User: What chemical problem does this site on a DUF6894 family protein from an unclassified Bradyrhizobium pose for a nanobody?

Reply: It mixes acidic side chains with hydrophobic ones across helix, strands and loops, so a binder must cover greasy surface without leaving buried charges unpaired. Every structure and outcome here is computed, and none is measured.

User: The target sequence is MSLFYFDIWDGESLVVDEEGLDLASRRAAEIEAALSLADIAKQLEPFDSSDGLAIIVRDASGPVSRATFIGERVRQVN

The starting nanobody, numbered sequentially along its chain, is QVQLVESGGGLVQAGDSLRLSCAASGRTYRLFSMGWFRQAPGKERERVASISTRKGSTDYADSVKGRFTISRDNAKRTLYLQMNTLKPEDTAVYYCAARDYSSVDYWGQGTQVTVSS

This is the structural model for those sequences.
Amino acid sequence: MSLFYFDIWDGESLVVDEEGLDLASRRAAEIEAALSLADIAKQLEPFDSSDGLAIIVRDASGPVSRATFIGERVRQVN
Amino acid sequence: QVQLVESGGGLVQAGDSLRLSCAASGRTYRLFSMGWFRQAPGKERERVASISTRKGSTDYADSVKGRFTISRDNAKRTLYLQMNTLKPEDTAVYYCAARDYSSVDYWGQGTQVTVSS
């Protein structure tokens, strides 16, 4: 279990997560971010914001992953 | 997966001020709005004030405009309600509430505010 933080970037400003969430692995944190990105994008349905929308996953050492729509990276389904 | 805990209620006199606090914990990064509701005995619960977590936009019930101020400390994940010029009709249990990006609602246990004349 490790503590991960989920900052939300909307293309203009960053909302920093200072509480964090205790998760089993970095992969679990990446899945968490991917699922949350989809939920957030639904609430921002009027376009514009979703092009810049990202969740930055951090641990104690700093940023370790990003979830974005444009990247097609992969909101990893596994 | 968010817990909300209110504090700061009490007994005060008309004209006094009181500040309510609400501590949030859990998946708080997922919250898109937070607010305060109140319920007086025998009445339905009503919204008092709300604030969006991303832009900080606020909205107030007409009965509290100009007297109450909602604010949020993102770093401490704490929501505040500053209540000035209190009136006996402000007497109620005050609840902290939040809504996340999945439209799930979270509620605190409530804190009693009593305003005597």

What does F32→L do in the binder's CDR1, where the phenylalanine only grazes target Q43?

Reply: Predicted affinity is higher, and this mutant becomes the running best. Leucine makes no lasting target contact, but binder T28 now rests against target E19. The benefit may be indirect, through the way the loop settles.

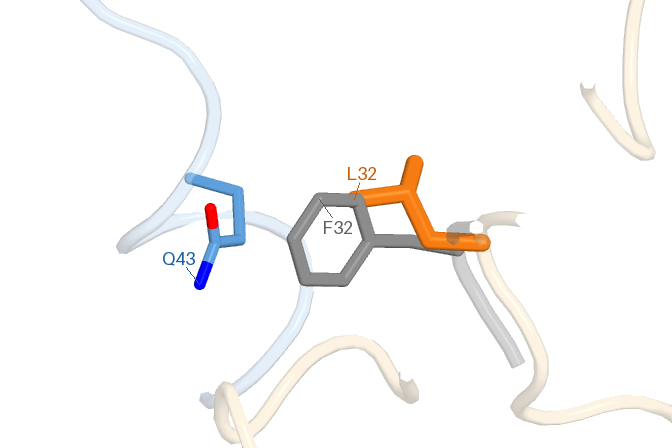
F32→L near target Q43, with the old side chain gray, the new one orange and target residues blue. Throughout, dashed lines are the polar contacts of just the one model drawn; the text goes by what most predictions agree on, which may be fewer bonds.

User: What about G26→T with R27→S, also in CDR1? The glycine's backbone hydrogen-bonds to target E19, while the arginine lies against target L21 and E32, forming a salt bridge with the latter.

Reply: The modelled interface deteriorates sharply, and no reliable binding arrangement emerges. Losing the salt bridge is a plausible cause, but the two changes cannot be separated.

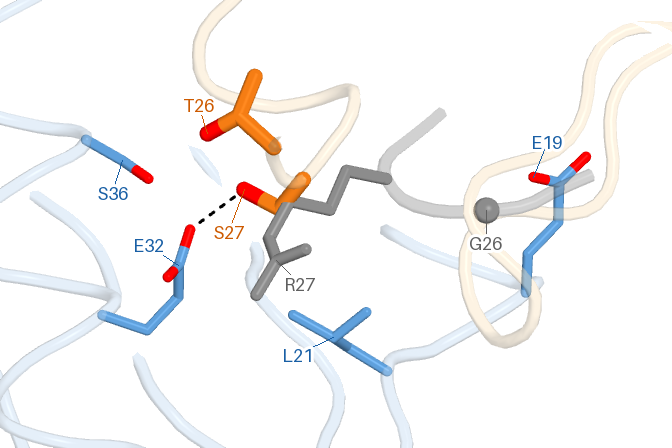
G26→T and R27→S with target E19, L21, E32 and S36.

User: And G26→K alone, at that backbone contact with target E19?

Reply: It is expected to reduce affinity greatly. The backbone bond survives, and binder T28 adds its own to E19, so the contacts do not explain the loss. Lysine finds no salt bridge despite the nearby acid.

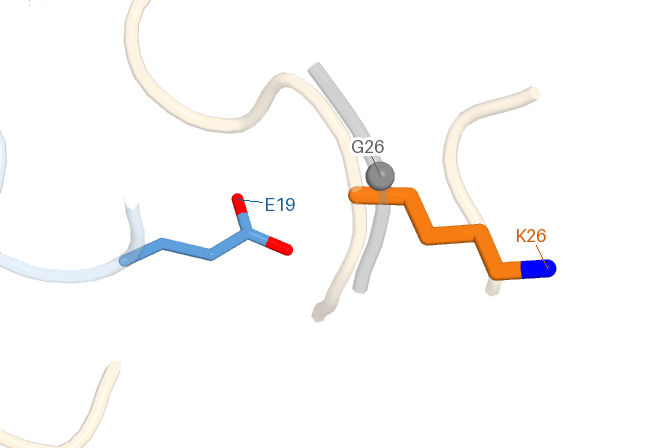
G26→K beside target E19.

User: How does R27→P fare, replacing the arginine that meets target L21 and E32?

Reply: Predicted affinity is far lower, with no trustworthy placement of the nanobody. Proline has neither arginine's reach nor its charge, and it may also distort the loop.

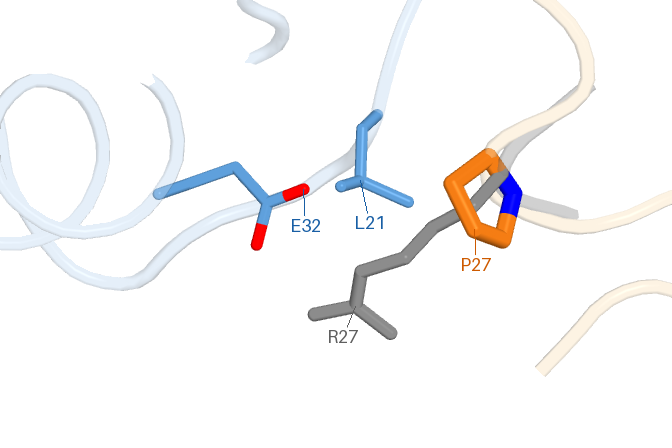
R27→P with target L21 and E32.

User: In CDR2, R54 lies against target D10 and V15, forms a salt bridge with D10, and hydrogen-bonds to the backbone of target I8 and S13. What does R54→L do?

Reply: The modelled interface deteriorates. Leucine keeps only the contact with V15, which suggests that hydrophobic contact cannot make up for arginine's polar bonds.

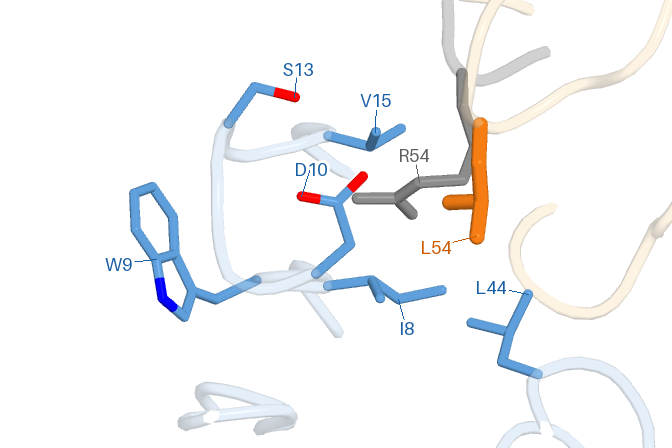
R54→L among target I8, W9, D10, S13, V15 and L44.

User: What happens with G26→D, where the glycine's backbone binds target E19?

Reply: A large drop in affinity is predicted, and the complex has no dependable geometry. Aspartate probably suffers repulsion from E19.

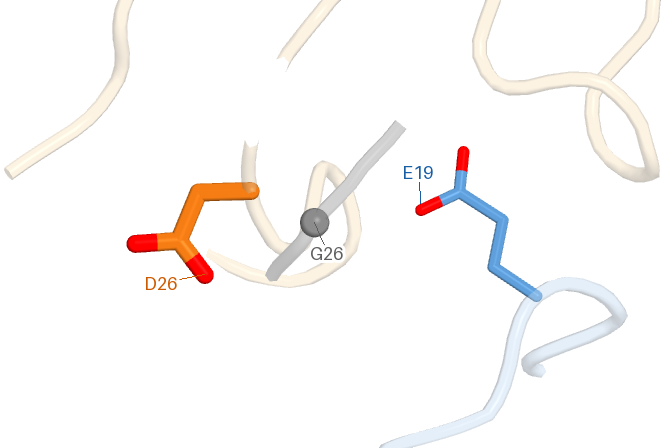
G26→D beside target E19.

User: CDR1's Y29 nestles against target F6, D17, E32 and S36, hydrogen-bonding to the last two. What about Y29→K?

Reply: This is expected to reduce affinity severely, and no convincing pose is found. Lysine could complement the acids, but likely cannot replace a flat ring that covers F6 while presenting a hydroxyl to the helix.

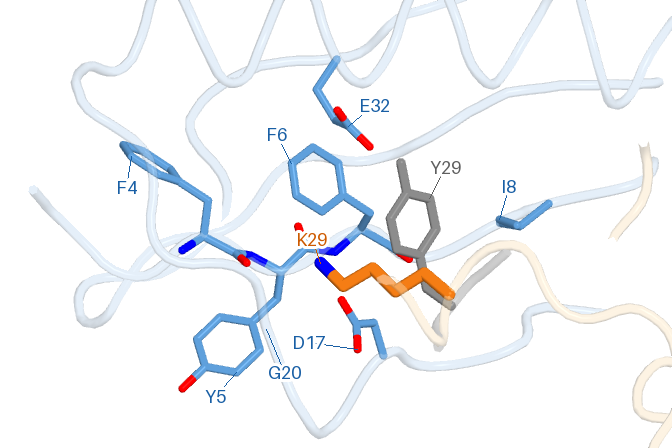
Y29→K laid onto the earlier design's pose, with target F4, Y5, F6, I8, D17, G20 and E32.

User: And T53→I in CDR2, where the threonine just brushes target V15?

Reply: The modelled interface improves, making this the running best, with L32 retained. Isoleucine still only brushes V15, but binder Y29 reaches target I8, R54 adds a hydrogen bond to target S13, and framework R77 regains a salt bridge with target E19. The larger branched side chain may help position the surrounding loops.

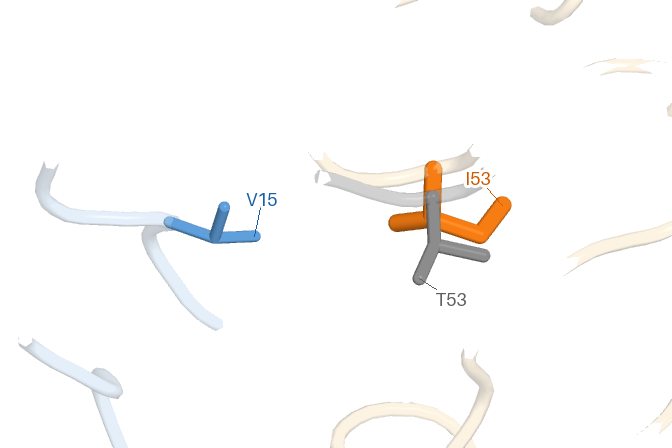
T53→I near target V15.

User: On that background, what does G26→E do at the backbone contact with target E19?

Reply: Predicted affinity is much lower, and the binding mode is uncertain. As with aspartate, an acid beside E19 probably meets repulsion, which extra length does not relieve.

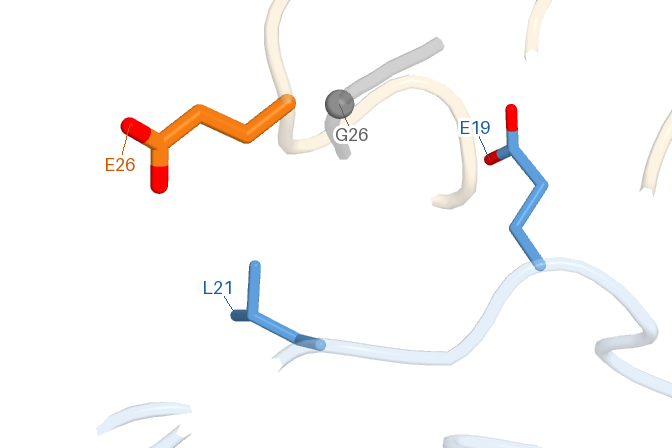
G26→E with target E19 and L21.

User: What about I53→A, given isoleucine's marginal contact with target V15?

Reply: The modelled interface deteriorates badly, leaving no reliable pose. So light a contact hardly explains that. Threonine and isoleucine both branch close to the backbone, and may give CDR2 support that alanine cannot.

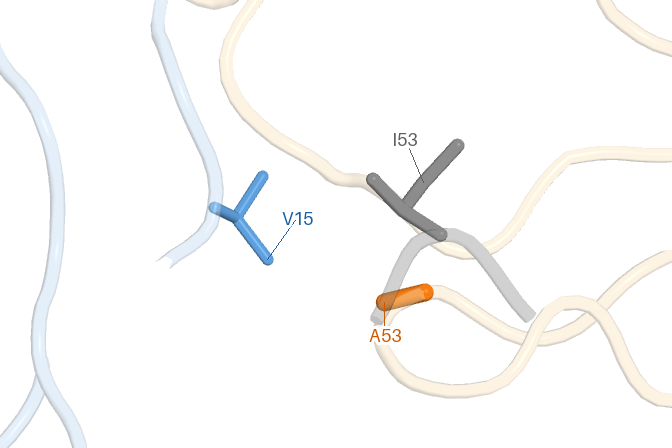
I53→A laid onto the earlier design's pose, near target V15.

User: How does R27→H compare, where arginine touches target L21 and pairs its charge with target E32?

Reply: Predicted affinity falls steeply. Histidine still touches L21, but offers E32 only a hydrogen bond. Binder Y29 and R54 lose their contact and backbone bond, respectively, with target I8, and binder R77 trades its salt bridge with target E19 for a backbone bond. A shorter, mostly neutral side chain seems a poor anchor here.

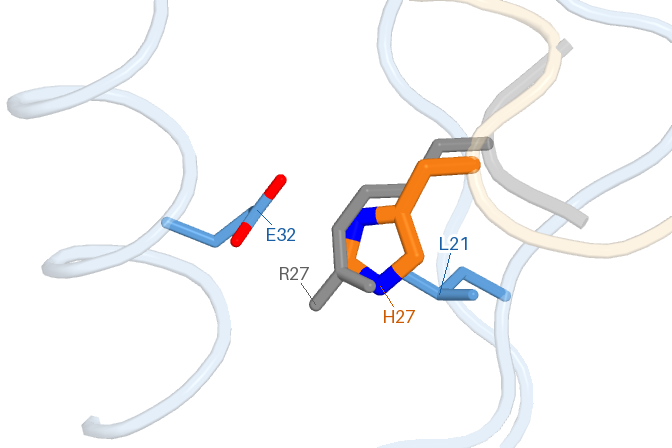
R27→H with target L21 and E32.

User: In CDR3, S102 hydrogen-bonds to target D39. What does S102→Y do?

Reply: It is expected to reduce affinity substantially, and the nanobody cannot be placed with confidence. Tyrosine also has a hydroxyl, but its ring may be too bulky this close to the helix.

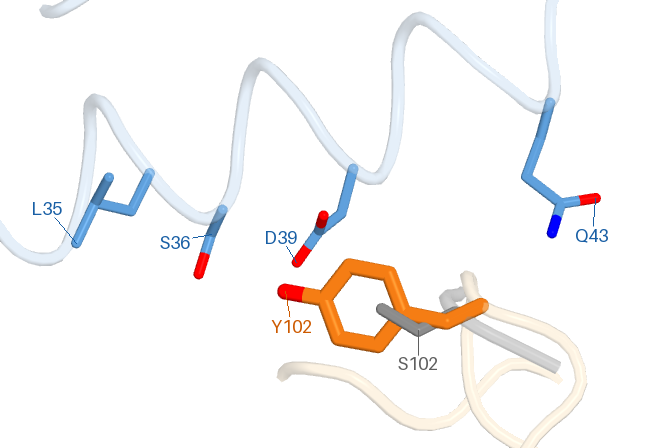
S102→Y laid onto the earlier design's pose, with target L35, S36, D39 and Q43.

User: What about Y29→K with I53 present? The tyrosine now touches target I8 as well as F6, D17, E32 and S36.

Reply: Predicted affinity is again far lower, without a credible pose. Seeing this on both backgrounds strengthens the inference that this partly hydrophobic spot suits a ring better than a flexible cation.

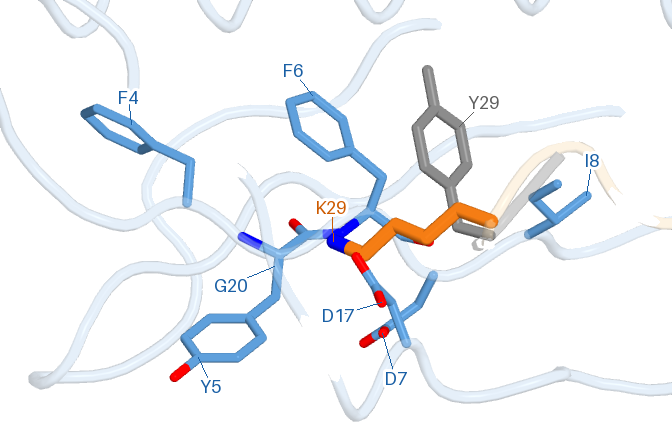
Y29→K laid onto the earlier design's pose, with target F4, Y5, F6, D7, I8, D17 and G20.

User: And R30→K with R54→S? CDR1's R30 hydrogen-bonds to target S36 and forms a salt bridge with target D39, while R54 engages target I8, D10, S13 and V15.

Reply: The modelled interface deteriorates greatly. Lysine merely rests on S36, and serine skims S13 and V15. Binder Y101 gains contact with target I8, but the hydrogen bonds from binder G26, Y101 and S102 disappear. Losing both arginines' salt bridges probably matters, though neither change can be blamed alone.

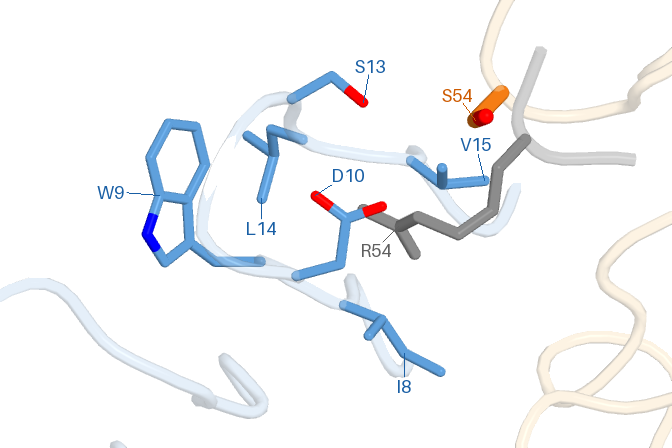
R54→S with target I8, W9, D10, S13, L14 and V15.

User: What does R30→Y alone do to those bonds with target S36 and D39?

Reply: Predicted affinity is lower. Tyrosine lies against both and hydrogen-bonds to D39, but cannot pair with its charge, which likely contributes to the loss. Other contacts shift too: binder R27 gains a bond to target S36 but stops packing against E32, and binder R54 loses its bond to the target's I8 backbone.

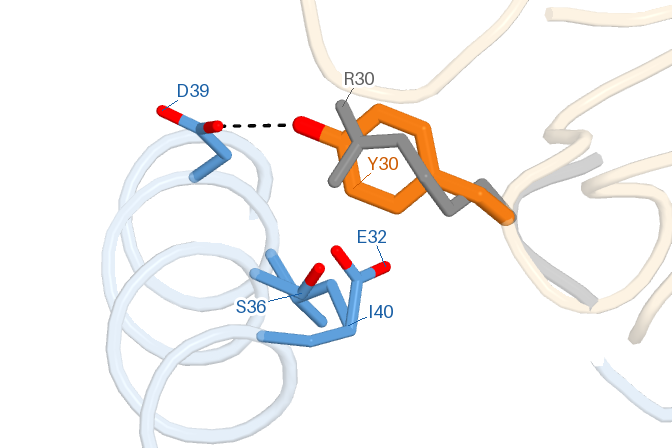
R30→Y with target E32, S36, D39 and I40.

User: How about R27→I with Y101→Q? The arginine meets target L21 and E32, while CDR3's tyrosine leans on target I40 and bonds through its backbone to target Q43.

Reply: The pair is expected to reduce affinity drastically, and no dependable complex is modelled. Earlier losses at binder position 27 make the missing arginine a suspect, so the effect of Y101→Q stays unknown.

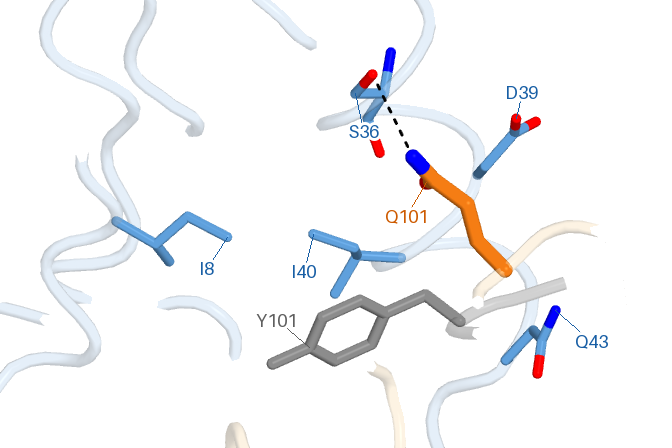
Y101→Q with target I8, S36, D39, I40 and Q43.

User: And G26→N with S102→G, where the glycine's backbone binds target E19 and the serine binds target D39?

Reply: The modelled interface improves, and this mutant becomes the running best. Asparagine keeps the backbone bond to E19, and the backbones of binder R27 and T28 join in, although binder R77 loses its salt bridge there. The new glycine has only fleeting contact with D39. Neutral asparagine may avoid the acids' repulsion, and glycine may ease the fit of CDR3, but neither is tested alone.

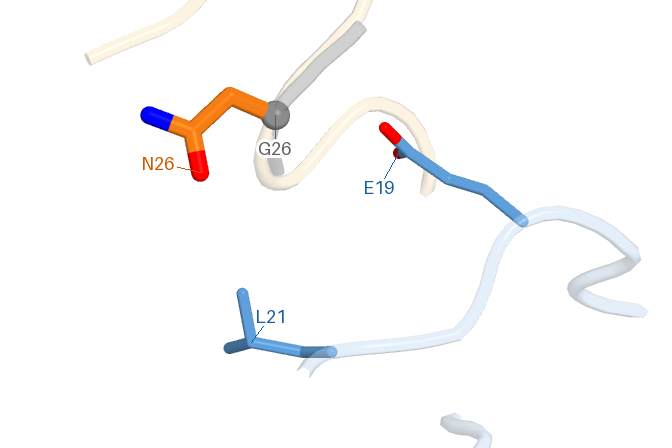
G26→N with target E19 and L21.

User: Which design is best overall?

Reply: That last mutant, carrying G26→N, F32→L, T53→I and S102→G. Its predicted affinity is far higher than that of the starting nanobody, and its interface is modelled with confidence.

Its sequence is QVQLVESGGGLVQAGDSLRLSCAASNRTYRLLSMGWFRQAPGKERERVASISIRKGSTDYADSVKGRFTISRDNAKRTLYLQMNTLKPEDTAVYYCAARDYGSVDYWGQGTQVTVSS

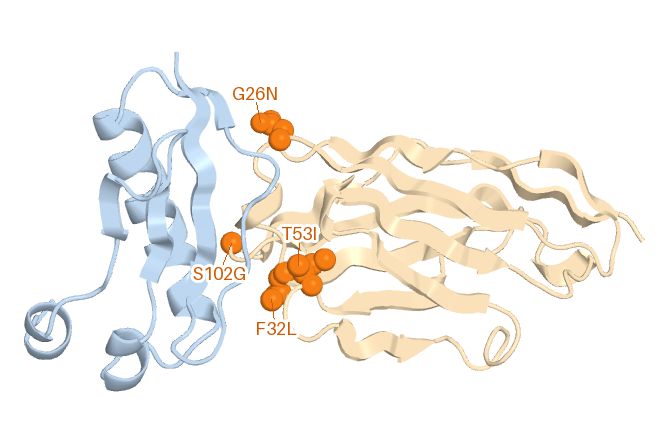
The final complex, with the target pale blue, the binder pale orange and side chains that differ from the start as orange spheres.

User: So what does this target want from a binder?

Reply: The predictions favor arginines at binder positions 27, 30 and 54, paired with target E32, D39 and D10 respectively. They favor tyrosine at binder position 29, covering target F6 and I8 while hydrogen-bonding to E32 and S36. The CDR1 backbone holds target E19, and binder Y101 lies along the helix at D39, I40 and Q43, though its importance is not isolated.

Around these contacts, they favor leucine over phenylalanine at binder position 32, a branched side chain at 53, preferably isoleucine, and asparagine at 26 together with glycine at 102. They disfavor replacing those arginines, a charge of either sign at 26, lysine at 29, alanine at 53 and a bulky ring at 102. Even on this acidic surface, positive charge appears useful only where it reaches a partner.